The target is an Archease domain-containing protein from Caldisericota bacterium.

Target sequence: MPIEEIKHTADIGIKVTGNSIEEVFSEAAKGVVNVAIEGKVEGDEEVHSFEFNGDTKEDLLVEWLNEVLYFLYEKGLVFKNLKKIVFVGEKVMIEAKFLKPENINYLLEIKSATYHNLKIEEKGKGFEVTVIFDT

Starting nanobody, numbered sequentially along the chain: QVQLVESGGGLVQAGGSLRLSCAASGFDSSDYIMAWYRQAPGKEREWVAAIVSINGKTRYADSVKGRFTISRDNAKNTVYLQMNSLKPEDTAVYYCNVKLFSIFEPIKRYWGQGTQVTVSA

Predicted complex (target, then binder):
């Protein structure tokens, strides 16, 4: 097979830090948007609510980021900030603000957040995680 | 220390062309996005074009599509903006920008000092 038919998809990794797990979720969503698009994002604000179930904080983070990506590419809604995030047992409940711009300058097609080497680690007074995305 | 130095600006008549350069230094990451922004007098800075390091994909603001081309020379870590069919409304200070992302540190954004482009009627 020609090498052009068997191309390595370039994965993208971002490092995220926060003073809390909650901040890590917010900063991770901001980070993936920052990588995926360019230019000023203006538009009407929409508030959306989410609930995810998972055995670990890492499971919940992947669920959250994949929903952020779904909103970005399938609904044209750009994550802006968290309004509320609450962890209860094996659930996370999120209320988040999104922007609905007339157009989005997509730089990359990010398909999903992955579990590759995914671990939220406590470092000093805060937390960090590296998230690898399939592109 | 990351540095971005723009050059190639100047005065040109409408319909003319200019080529801007942005020489980047001080980072080792292979994962970055370089972009051009511009700011006209009394206006907010606006995005013009971007190029993604990992796949070479380019994107343009609607106002410049078909007239401007962004490209890069990896050997010199330099990004170019070829500006053709220039219009008076393209008059602005043009800024180069880089977003660096990696598994080792959070995303950081750096700006150059800008280069003036003036397009006369």
């Amino acid at each position: 097979m020609p090498i052009e038919e068997i191309k390595h998809t370039a994965d993208i990794g971002i490092k995220v830090t926060g003073n809390s797990i909650e901040e890590v979720f917010s900063e991770a969503a901001k980070g993936v948007v920052n990588v995926a698009i360019e230019g000023k994002v203006e538009g009407d604000e929409e508030v959306h609510s989410f609930e995810f179930n998972g055995d670990t904080k890492e499971d919940l983070l992947v669920e959250w980021l994949n929903e952020v990506l779904y909103f970005l590419y399938e609904k044209g809604l750009v994550f802006k900030n968290l309004k509320k995030i609450v962890f209860v047992g094996e659930k996370v409940m999120i209320e988040a603000k999104f922007l609905k711009p007339e157009n989005i300058n997509y730089l990359l097609e990010i398909k999903s957040a992955t579990y590759h080497n995914l671990k939220i680690e406590e470092k000093g007074k805060g937390f960090e995680v590296t998230v690898i995305f399939d592109t | 220390q990351v540095q971005l130095v723009e050059s190639g600006g100047g005065l040109v008549q409408a319909g003319g062309s200019l080529r801007l350069s942005c020489a980047a230094s001080g980072f080792d990451s292979s994962d970055y996005i370089m972009a051009w922004y511009r700011q006209a007098p009394g206006k907010e800075r606006e995005w013009v074009a971007a190029i993604v390091s990992i796949n070479g994909k380019t994107r343009y603001a609607d106002s410049v599509k078909g007239r401007f081309t962004i490209s890069r020379d990896n050997a010199k870590n330099t990004v170019y903006l070829q500006m053709n069919s220039l219009k008076p409304e393209d008059t602005a200070v043009y800024y180069c920008n880089v977003k660096l992302f990696s598994i080792f540190e959070p995303i950081k954004r750096y700006w150059g000092q800008g280069t003036q482009v003036t397009v006369s009627a």

All structures and outcomes here are computed predictions, and none has been tested by experiment.

The first candidate is R59->M, in the nanobody's CDR2. The arginine hydrogen-bonds to the backbone of target Y106 and rests against that residue and L107. Relative to the starting design, our initial reference, the predicted effect is unfavorable for binding. Methionine keeps only the L107 contact, and its inability to donate a side-chain hydrogen bond probably explains the loss.

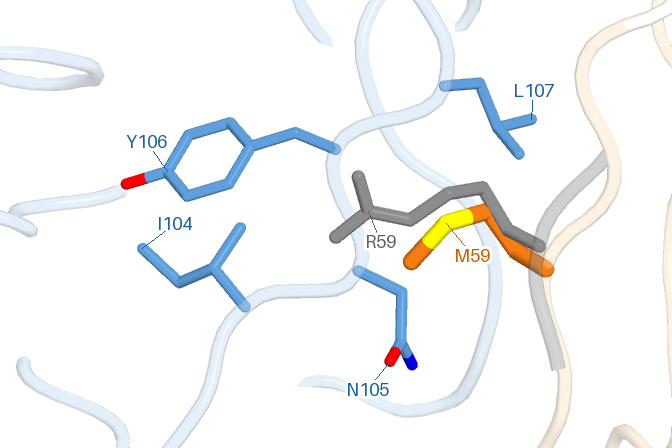
R59->M beside target I104, N105, Y106 and L107, with the old side chain in gray, the new one in orange and target residues in blue. Here and below, any dashes link polar atoms that lie close in one sampled model; a bond that most other predictions lack is treated as absent in the text.

In CDR3, F101->W replaces a phenylalanine lying against target I12 and V35. The variant's predicted affinity increases, and it becomes the reference. Tryptophan retains V35 but gives up I12, while binder I107 loses contact with target G31. The larger ring may suit this hydrophobic patch, though the contacts do not explain the gain.

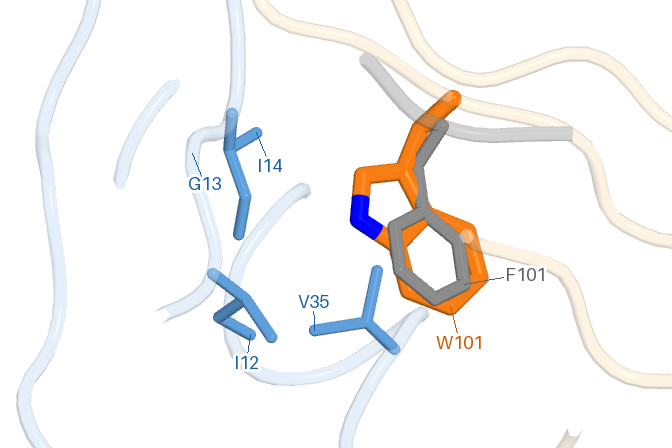
F101->W with target I12, G13, I14 and V35.

Next comes A35->W + N55->S. Binder A35, in CDR1, grazes target E38, and N55, in CDR2, is at the fringe of target L107 and L108. This sequence is predicted to bind far more loosely, with no reliable pose. Tryptophan may be too large for alanine's space, but either substitution could be responsible.

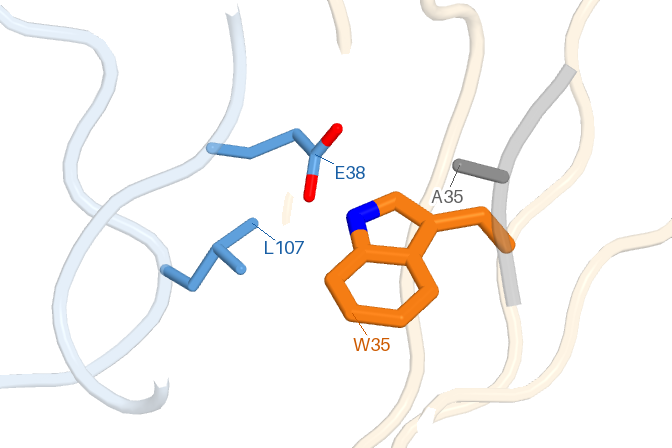
A35->W with target E38 and L107.

R109->F changes a CDR3 arginine that forms a salt bridge with target E38. The predicted effect is roughly neutral, so the reference stands. Phenylalanine settles against target N34, while binder K99 loses a hydrogen bond to that residue. The new packing may offset the lost polar contacts, which suggests that this salt bridge is replaceable.

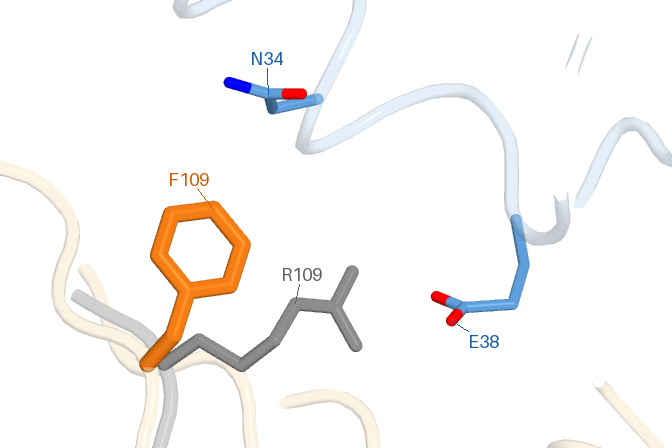
R109->F with target N34 and E38.

V52->L + I54->R alters CDR2, where the valine sits against target L107 and L108 and the isoleucine only brushes target I12 and L108. Predicted affinity rises, and both substitutions enter the reference. Leucine keeps the valine's partners, and arginine hydrogen-bonds to the backbone of target A10 and D11. Binder K57 also comes to rest on target L107 as binder A50 leaves it. A long hydrogen-bond donor plausibly suits this loop's carbonyls, although the pair shares the credit.

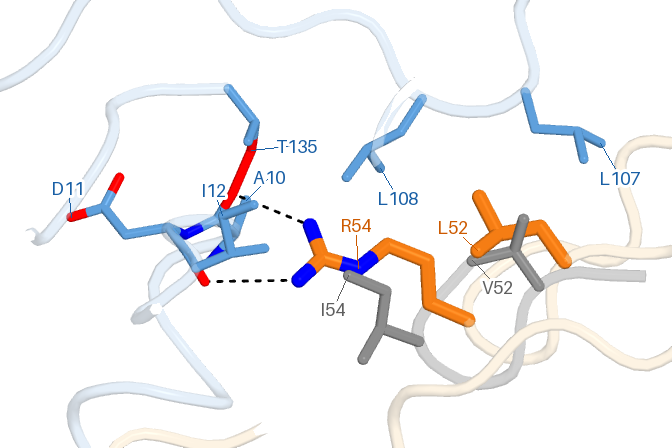
V52->L + I54->R with target A10, D11, I12, L107, L108 and T135.

Back in CDR3, F104->E replaces a residue that makes a backbone hydrogen bond with target K15. The sequence is predicted to bind about as tightly as the reference, which is retained. Glutamate makes the same bond, and no salt bridge with the lysine appears. The side chain seems to matter little in this setting.

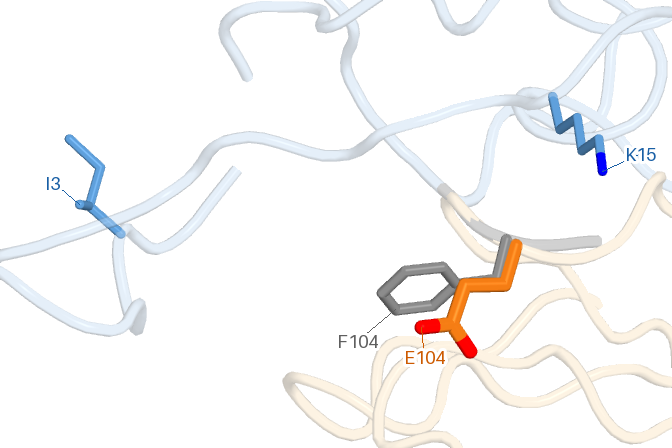
F104->E with target I3 and K15.

Consider now A35->K + I107->L. The alanine is barely in reach of target E38, and the CDR3 isoleucine lies against target N34 and V35. The predicted effect is strongly unfavorable, and no dependable complex emerges. Although lysine could in principle pair with E38, both candidates that enlarge position 35 fare badly, hinting at limited room. Neither isolates that position, and leucine's different branching could also contribute.

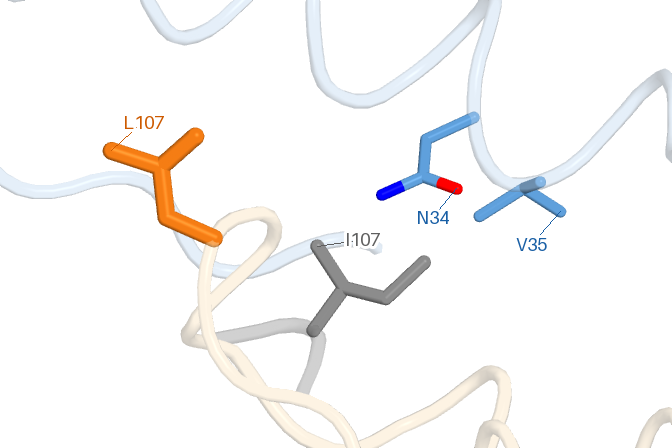
I107->L, laid onto the earlier design's pose, with target N34 and V35.

R54->L + S102->K changes the arginine bonded to the backbone of target A10 and D11, along with a CDR3 serine that pairs backbone to backbone with target K15. Predicted affinity falls sharply, and the binder has no trustworthy placement. Leucine cannot supply arginine's hydrogen bonds, and the new lysine may bring like charge near target K15. Their contributions cannot be separated.

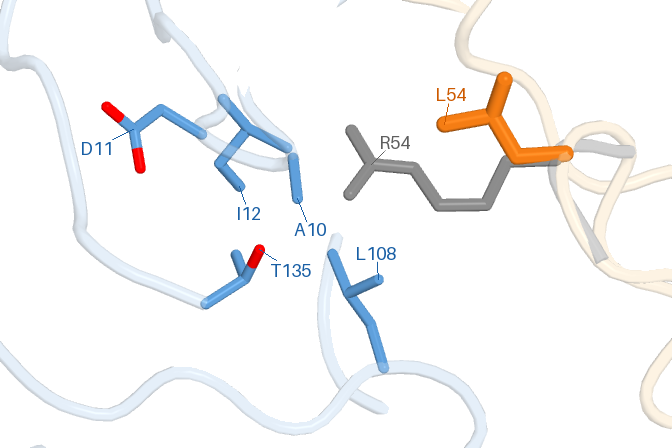
R54->L, laid onto the earlier design's pose, with target A10, D11, I12, L108 and T135.

R54->W changes that same arginine alone, again at the backbone of target A10 and D11. This sequence is predicted to bind much more loosely and lacks a convincing pose. Since isoleucine supported a complex without arginine's hydrogen bonds, their loss is probably only part of the explanation. The broad, rigid ring may also fit poorly.

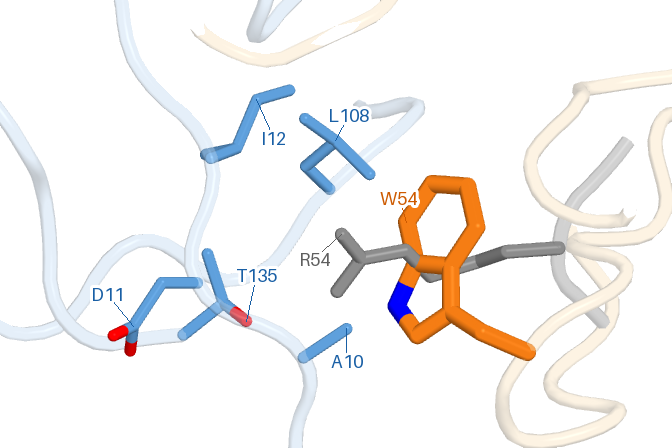
R54->W with target A10, D11, I12, L108 and T135.

F104->Y + I107->V involves the CDR3 residue with a backbone bond to target K15 and the one resting on target N34 and V35. The predicted effect is favorable, and the reference takes up both substitutions. Tyrosine only skims K15, while valine keeps both of isoleucine's partners. A smaller β-branched residue might sit more comfortably against the target's helix, but the contacts offer no clear explanation, and neither substitution is tested alone.

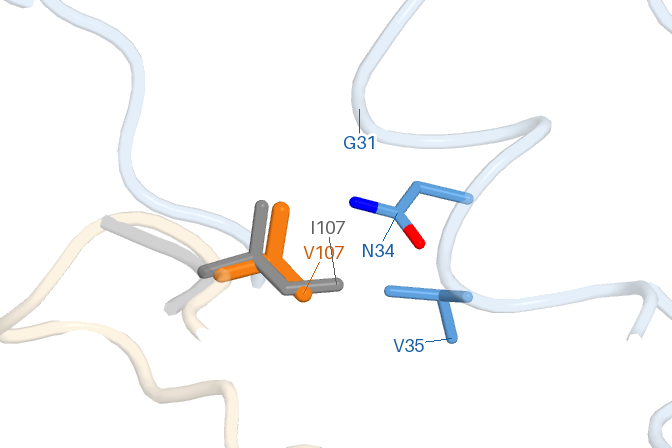
I107->V with target G31, N34 and V35.

The next candidate is R59->K + K99->S. Binder R59 lies against target N105 and L107 and bonds to the Y106 backbone. K99, in CDR3, hydrogen-bonds to the backbone of target N34 and I37 and to the N34 side chain, and forms a salt bridge with E38. Predicted affinity drops steeply, with no reliable pose. Serine is short and uncharged, so it is unlikely to sustain that network, though lysine may also be a poor stand-in at 59.

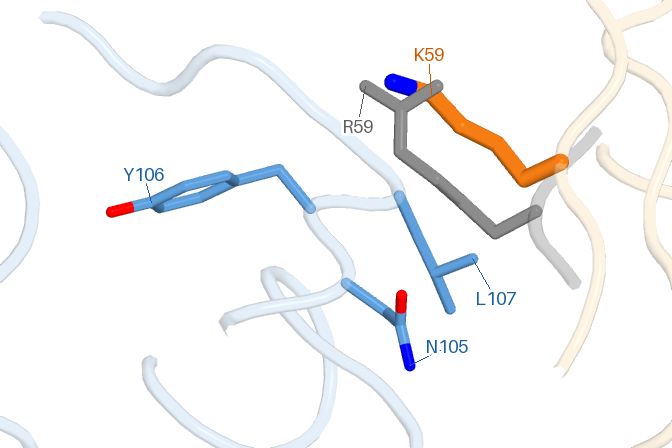
R59->K with target N105, Y106 and L107.

T58->V replaces a CDR2 threonine that scarcely reaches target L107. Binding is predicted to be about as tight as before, and the reference stays. Valine is equally peripheral, so exchanging a hydroxyl for a methyl probably changes little at the interface.

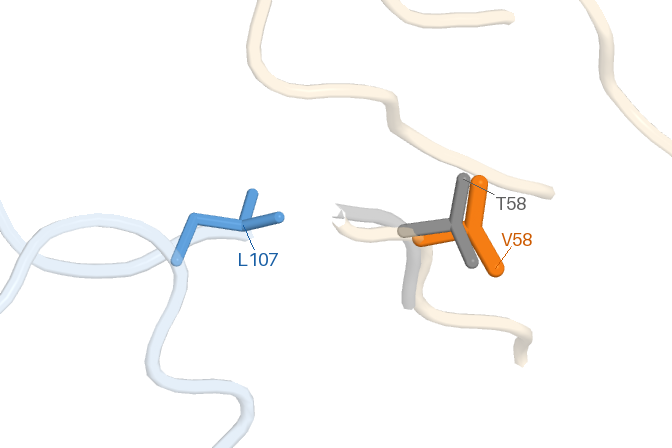
T58->V with target L107.

In D31->W + A50->L, the CDR1 aspartate has only a glancing contact with target I12, and the CDR2 alanine now rests against target E38. The predicted effect is highly unfavorable, and the complex cannot be modelled with confidence. Both substitutions add bulk. Leucine may crowd E38, but the tryptophan cannot be ruled out.

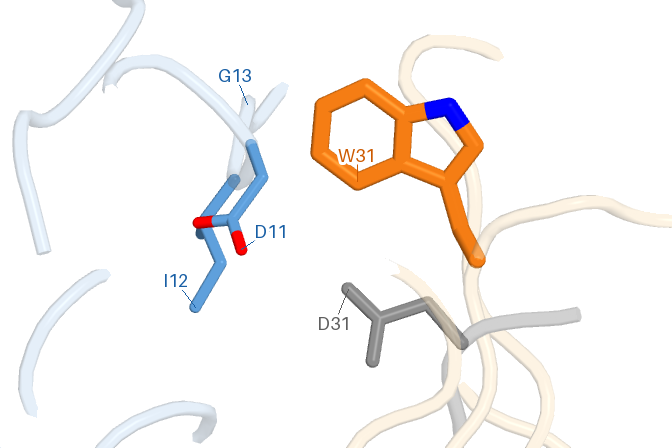
D31->W with target D11, I12 and G13.

L52->D replaces the CDR2 leucine nestled against target L107 and L108. The variant's predicted affinity decreases greatly, and no credible pose remains. Valine and leucine both fit here, so the likely cost is stripping water from a charged group to set it against hydrophobic side chains.

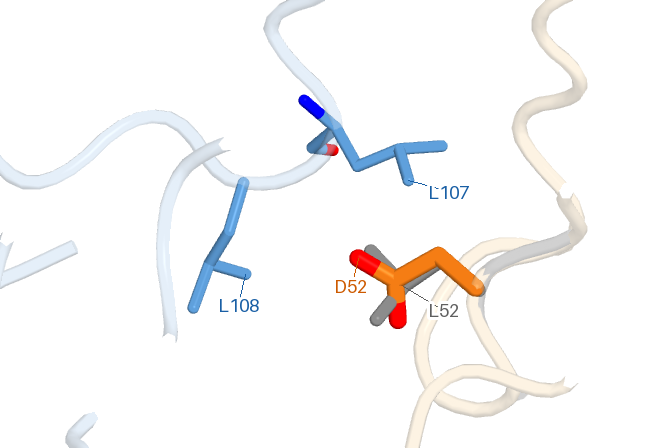
L52->D, laid onto the earlier design's pose, with target L107 and L108.

L52->V + Y104->E changes that leucine, on target L107 and L108, and the tyrosine at the edge of target K15. The sequence is predicted to bind more loosely than the reference. Valine keeps both leucine partners, and glutamate makes a backbone bond with K15. Binder A50 gains contact with target L107 and binder W101 with target L108, but binder R54 loses a hydrogen bond to target T135. Glutamate's earlier neutrality hints that the shorter valine is responsible, perhaps by shifting CDR2. That comparison was against phenylalanine in another background, however, so losing tyrosine may matter too.

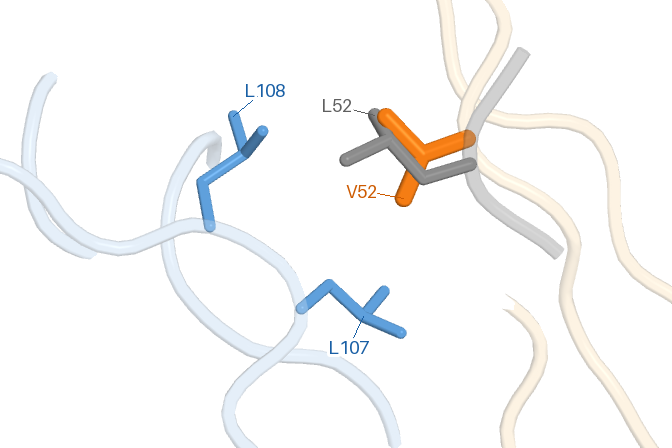
L52->V with target L107 and L108.

The best design overall carries V52->L + I54->R + F101->W + F104->Y + I107->V. It has a confidently modelled interface and is predicted to bind far better than the starting nanobody.

Final sequence: QVQLVESGGGLVQAGGSLRLSCAASGFDSSDYIMAWYRQAPGKEREWVAAILSRNGKTRYADSVKGRFTISRDNAKNTVYLQMNSLKPEDTAVYYCNVKLWSIYEPVKRYWGQGTQVTVSA

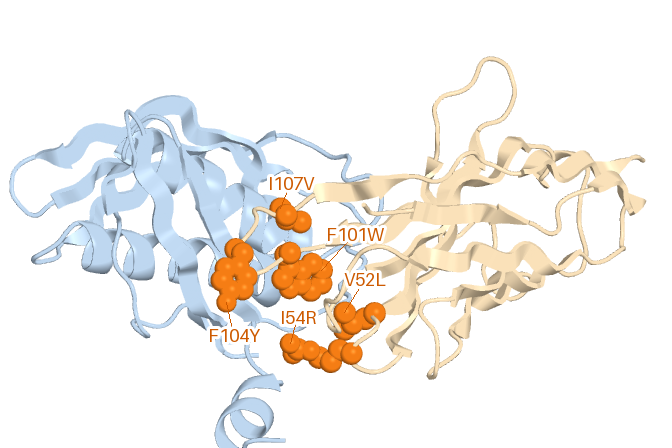
The final complex, with the target in pale blue, the binder in pale orange and side chains that differ from the start as orange spheres.

Against this target, the predictions favor hydrophobic cover for L107 and L108, with leucine at binder position 52 supported by binder I33 and K57. They favor arginine at 54, reaching the target's A10 backbone and T135, and at 59, reaching its Y106 backbone. Around the target's N34 and V35, the preferred combination is lysine at 99, tryptophan at 101 and valine at 107. Binder S102 and I103 make backbone bonds with target K15 and T130, and the framework contributes Y37 and W47 at target E38, and E44 at target K40.

Binder positions 58 and 109, and in one background 104, tolerate the substitutions tried. The predictions argue against aspartate at 52, tryptophan at 54 and methionine at 59. Less certainly, because the evidence comes from paired substitutions, they also discourage enlarging the alanines at 35 and 50, placing lysine at 102, or giving up K99.